An arginine in a loop, with phenylalanines and leucines nearby, marks the binding site on this target, a bifunctional DNA primase/polymerase from Mesorhizobium, or possibly one domain of it. The binder is a helical miniprotein of 87 residues. All structures and binding outcomes here come from computation, not measurement.

Target sequence: MMNMLDGALLLATEHKFRVLPVKPPAWGGPSIGKVPLIKDWVRLATTNADQIEKWWSQWPDANIGIATGKESGIFVLDVDVATGGLESAQQLFRQSAWPKVPIVRTGSGGLHFYFGYDGSFPLRNSASELAPGLDVRCEGGYVVAPPSLHASGTRYEWTN

Starting binder: DLFNSKKNPEIQKEIFKALLVGRAKALDPAFAKSPEFEKVLEFFKKELKKLDKEAEEKGLSNEEKIKKIYKIFMKSIEKLLEAKKKQ

In silico complex, binder last:
Amino acid sequence: MMNMLDGALLLATEHKFRVLPVKPPAWGGPSIGKVPLIKDWVRLATTNADQIEKWWSQWPDANIGIATGKESGIFVLDVDVATGGLESAQQLFRQSAWPKVPIVRTGSGGLHFYFGYDGSFPLRNSASELAPGLDVRCEGGYVVAPPSLHASGTRYEWTN
Amino acid sequence: DLFNSKKNPEIQKEIFKALLVGRAKALDPAFAKSPEFEKVLEFFKKELKKLDKEAEEKGLSNEEKIKKIYKIFMKSIEKLLEAKKKQ
């Protein structure tokens, strides 16, 4: 199993995603597993291996965030099953198959679809503006990435 | 509070454009840069402008606009897939 440091380095160096450390569920508290550990994370998320090694030396169990937007080259369609997101996604992609993009199964049983985005037009973060249970993560946002741990004890996993 | 707001047609237009471009890239990055895909994007933009005029003339609600934007998006996906097949 890949540890968190190795996961962060892979995302940053192989995929060129800007990563940030995120509070792990084991620390508890009201916002478990979804709070950035650094201030100014929109600016400070990075692909720099030395900085990533420093963060995960300080916080070995930190979850991994990917800052979405043009500098990572992606936006993410975040599908929340509990609020009807799977049905909404099926309607969006009803031309039979899921888009052939990277897909993560989230720890809560939802999905993240990773689409390319180069910033040639504006795209905001939004929650459920498109349809029930569909959020868009782009500029100013982030997503939790594999092999991060969800509060339920289930890991974020690439499905493809 | 942007995250608790009701559906916003302008935000939906941004998201649907992103989905069209992202889907084209996922099918074939070269197609996504092609004149054939650009025609699909121009169709999408033109139909949204027609909808804006209709909405102003008829006083369409945001929910009515959102439904029509979705139909324009679905038609644009059909055109995207047709354009890719002809390649």

Each variant is made from, and compared with, the working design, meaning the best so far. Replacements are always in the binder.

Statement: Ala18Trp with Arg23Met, both in helix 2, would impair recognition of the target. True?

Prediction: True, severely. Ala18 nestles against target Phe75, Phe121 and Leu123, and Arg23 against target Pro99, but the variant has no reliable binding position. Tryptophan may overfill the alanine's space, though either replacement could be responsible.

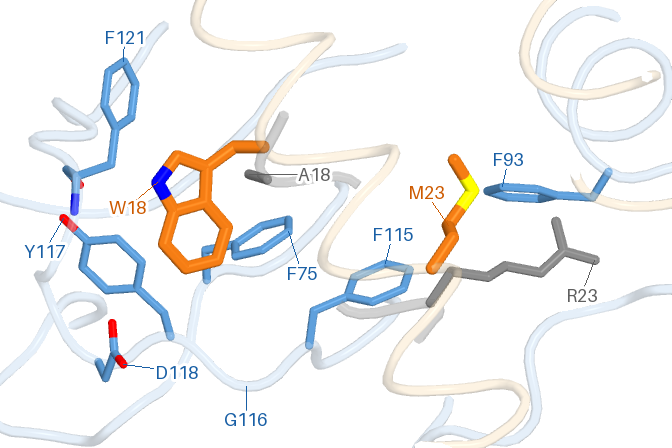
Ala18Trp and Arg23Met near target Phe75, Phe93, Phe115 and Phe121, with old side chains gray, new ones orange and target residues blue. Here and below, any dashes link polar atoms that lie close in one sampled model; the text follows the consensus of the predictions, so the two can differ.

Is Ser5Asp, in helix 1, better, worse or the same for binding?

Prediction: About the same. Neither serine nor aspartate keeps a steady contact with the target, which may be why the added charge matters little. Ser5 stays.

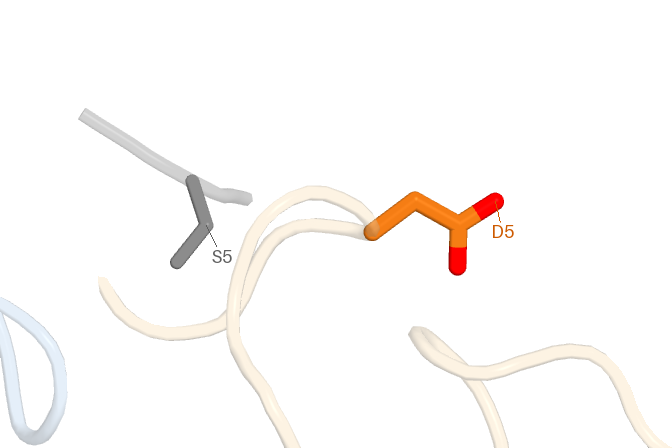
Ser5Asp, with no target residue close enough to draw.

Is Leu81Ala, in helix 5, likely to strengthen binding?

Prediction: No, it probably weakens it. Leu81 only grazes target Gln95, yet with alanine the binder's placement becomes uncertain. So faint a contact does not explain the loss.

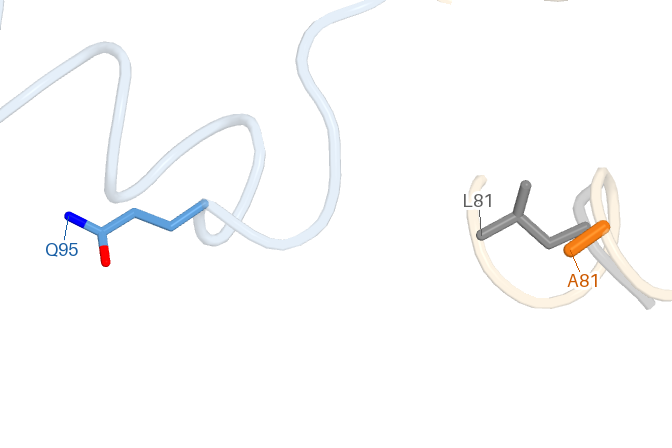
Leu81Ala beside target Gln95.

Statement: Glu14Tyr, in helix 2, would impair recognition. True?

Prediction: True, and greatly. Glu14 forms a salt bridge with target Arg124 and a hydrogen bond to its backbone. Tyrosine is bulkier and lacks the negative charge, which plausibly explains why no dependable complex emerges.

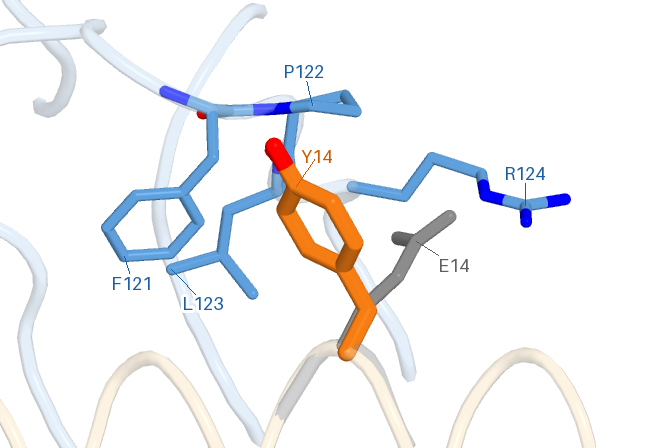
Glu14Tyr among target Phe121, Pro122, Leu123 and Arg124.

Does Leu2Trp in helix 1, with Gly22Gln in helix 2, make binding better, worse or the same?

Prediction: Far worse. Leu2 has no steady target contact here, while Gly22 brushes target Phe115 and Gly116. The variant finds no convincing fit. Glutamine may crowd the space glycine leaves open, but the two effects cannot be separated.

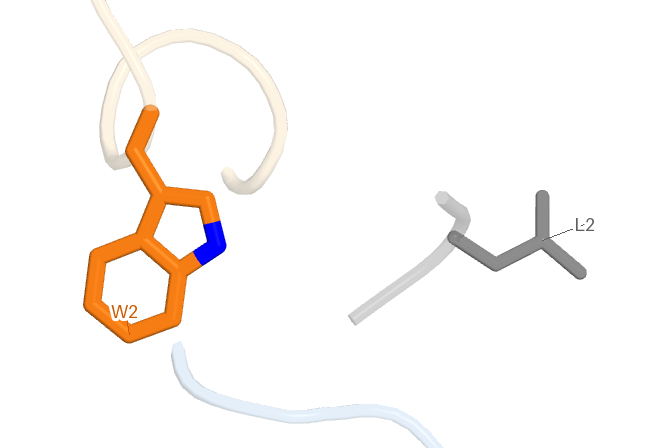
Leu2Trp, with no target residue within drawing range.

Is Glu14Tyr with Ala26His, both in helix 2, likely to strengthen binding?

Prediction: No, it probably weakens it greatly. Ala26 lightly touches target Lys100 and Val101, and the variant cannot be placed reliably. Tyr14 alone already fares very badly, so this shows only that histidine does not rescue it.

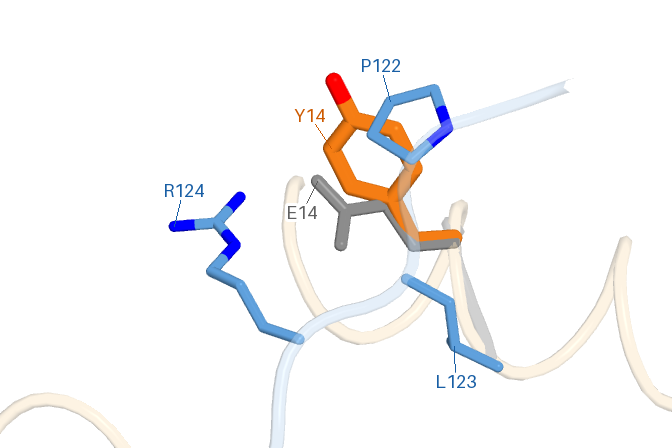
Glu14Tyr beside target Pro122, Leu123 and Arg124.

Statement: Leu19Trp, in helix 2, would impair recognition. True?

Prediction: True, sharply. Leu19 rests on a nonpolar patch formed by target Phe75, Leu92 and Phe115. With tryptophan, no clear binding arrangement remains. Its rigid double ring is suitably hydrophobic but probably too large.

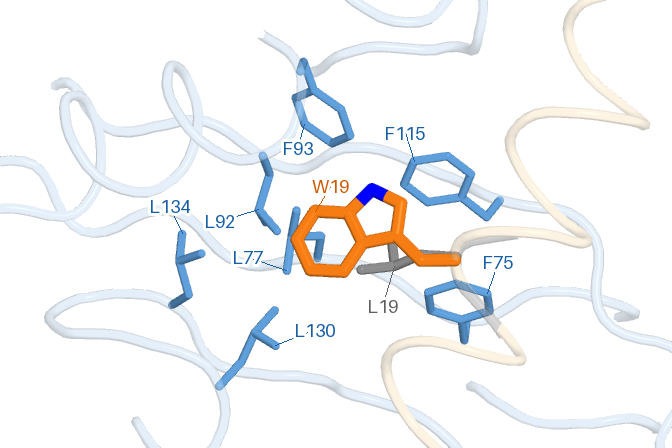
Leu19Trp among target Phe75, Leu92, Phe93, Phe115 and Leu130.

Is Phe3Met in helix 1, with Leu19Ala, better, worse or the same for binding?

Prediction: Much worse, with no trustworthy placement. Phe3 has no steady target contact at this stage, so suspicion falls on Ala19, which would leave the nonpolar patch underfilled. The pairing leaves that unproven.

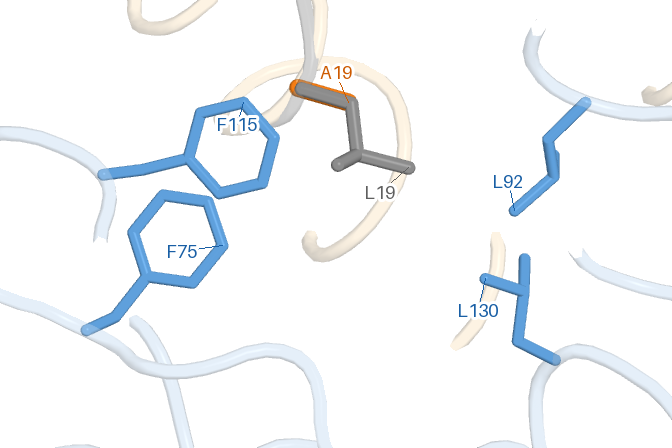
Leu19Ala facing target Phe75, Leu92, Phe115 and Leu130.

Is Lys17Phe, in helix 2, likely to strengthen binding?

Prediction: Yes, likely. Both residues lie against target Phe121, but an aromatic ring presumably offers it a broader nonpolar surface than lysine's flexible, charged chain. Elsewhere, binder Leu2 gains contact with target Ser88, and binder Lys7 with target Ala131. Phe17 enters the working design.

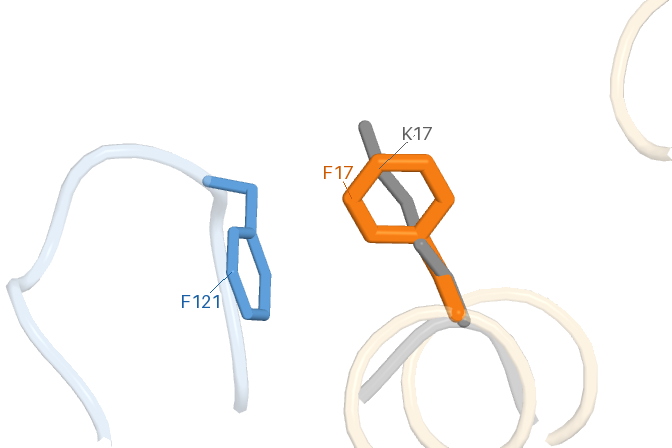
Lys17Phe beside target Phe121.

Statement: Lys7Leu, in the loop before helix 2, with Glu14Asp would impair recognition. True?

Prediction: True, badly. Lys7 hydrogen-bonds to the backbone of target Ser128 and lies along Glu129, Leu130 and Ala131. Glu14 holds target Arg124 and touches Pro122. The variant has no reliable fit. Leucine's side chain cannot hydrogen-bond, and aspartate keeps the charge but may fall short of Arg124; either could matter.

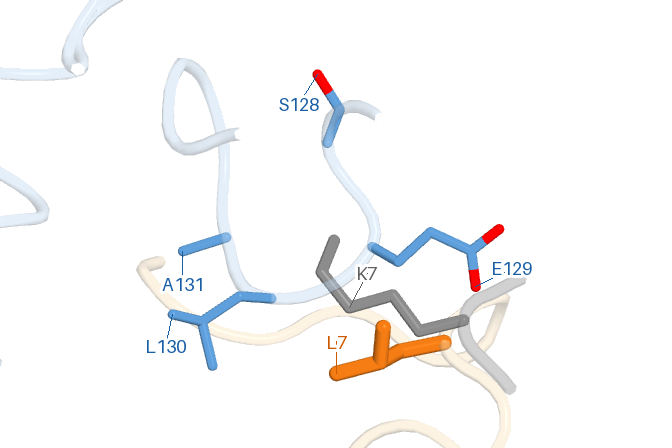
Lys7Leu beside target Ser128, Glu129, Leu130 and Ala131.

Does Leu2Ile with Gly22Val leave binding better, worse or the same?

Prediction: Worse. Ile2 loses leucine's contacts with target Ser88, Gln91 and Ala131, while Val22 presses on target Phe75 and Phe115. Binder Gln12 gains a hydrogen bond to the backbone of target Glu129, but binder Lys7 loses its bond to Ser128, and Leu19 trades target Phe75 for Leu130. Valine may nudge helix 2 aside, though neither replacement is isolated.

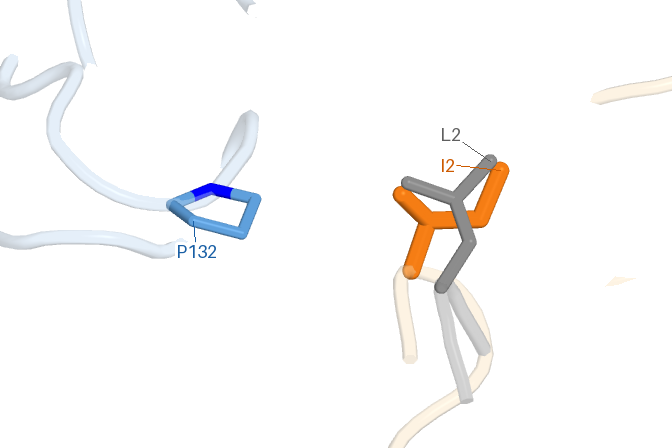
Leu2Ile near target Pro132.

Is Glu14Tyr with Gly22Val likely to strengthen binding?

Prediction: No, it probably weakens it drastically. The binder has no dependable placement, as in the earlier Tyr14 variants. Losing the salt bridge to target Arg124 could suffice, so little can be inferred about valine near target Phe115.

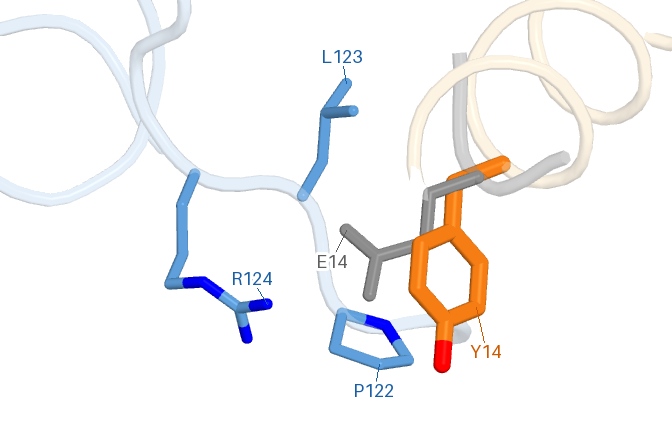
Glu14Tyr next to target Pro122, Leu123 and Arg124.

Statement: Ile11Tyr, in helix 2, would impair recognition. True?

Prediction: True. Like isoleucine, tyrosine lies against target Arg124 and Glu129, and it adds a hydrogen bond to Arg124. However, binder Glu14 loses its bond to that arginine's backbone. The larger ring seems to disturb a more valuable interaction than it supplies.

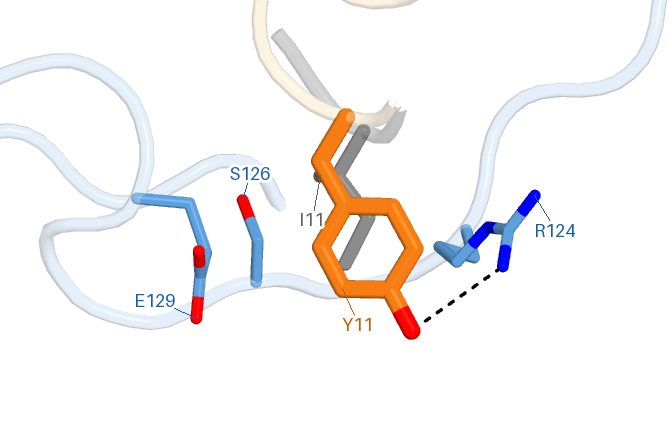
Ile11Tyr among target Arg124, Ser126 and Glu129.

Is Arg23Glu with Leu81Glu better, worse or the same for binding?

Prediction: Better. In the working design, Arg23 touches target Phe93 and hydrogen-bonds to Ser96, whereas Glu23 only skims target Pro99 and Phe115. Position 81 exchanges a faint contact with target Ser96 for one with Arg94. These contacts do not explain the gain. Added negative charge may suit target Arg94 and Lys100, but no new salt bridge appears. Both replacements are carried forward.

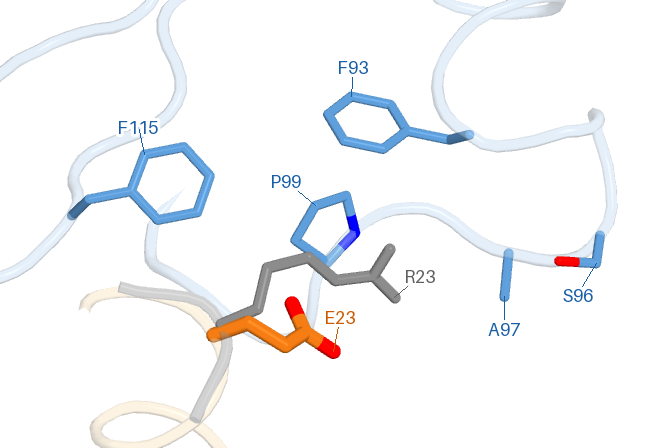
Arg23Glu near target Phe93, Ser96, Pro99 and Phe115.

Is Leu2Ser with Tyr70Arg, in helices 1 and 5, likely to strengthen binding?

Prediction: Yes, likely. Tyr70 by now only brushes target Gln91 and Leu92, while arginine, a long hydrogen-bond donor, reaches the backbone of target Leu130. Ser2 gives up leucine's contact with target Ala131, but binder Phe3 settles onto Ala131 and Pro132, and binder Gln12 bonds to the backbone of target Glu129. Both replacements are kept, and neither can take sole credit.

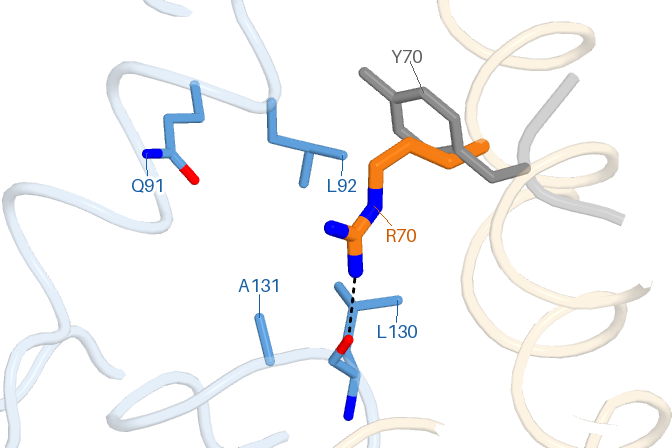
Tyr70Arg among target Gln91, Leu92, Leu130 and Ala131.

This variant is the best overall, carrying Leu2Ser, Lys17Phe, Arg23Glu, Tyr70Arg and Leu81Glu. It is predicted to bind far better than the starting design, with a confidently modelled interface.

Final binder: DSFNSKKNPEIQKEIFFALLVGEAKALDPAFAKSPEFEKVLEFFKKELKKLDKEAEEKGLSNEEKIKKIRKIFMKSIEKLEEAKKKQ

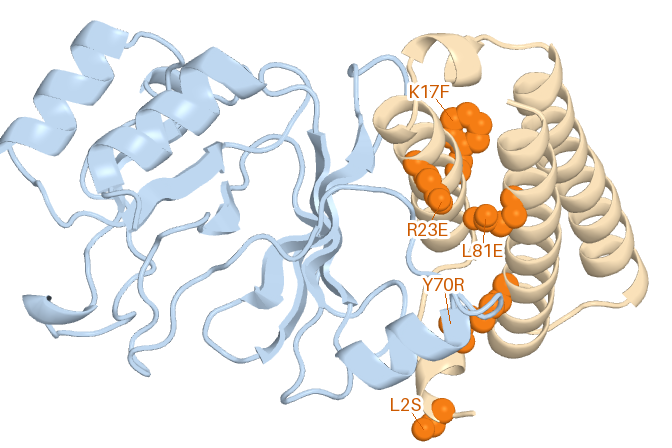
The final complex, with the target pale blue, the binder pale orange and side chains that differ from the start as orange spheres.

The predictions favor a binder whose helix 2 carries the interface with closely fitted side chains. They favor glutamate at 14 for target Arg124, with compact, nonpolar isoleucine beside it at 11. An aromatic ring at 17 suits target Phe121, and leucine at 19 suits target Phe75, Leu92 and Phe115. Small residues at 18 and 22 appear preferable, though that evidence comes from paired replacements.

Around this core, the favored design offers the backbone of target Ser128 to Leu130 hydrogen bonds from Lys7, Asn8, Gln12 and Arg70. Binder Ile15 and Phe16 cover target Leu130, and Phe73 covers target Leu92, although these three go untested. Glutamates at 23 and 81 are favored as a pair.

The predictions argue against tyrosine at 11 or 14, tryptophan at 19 and alanine at 81, and against gaining a contact at the expense of Glu14's hold on target Arg124.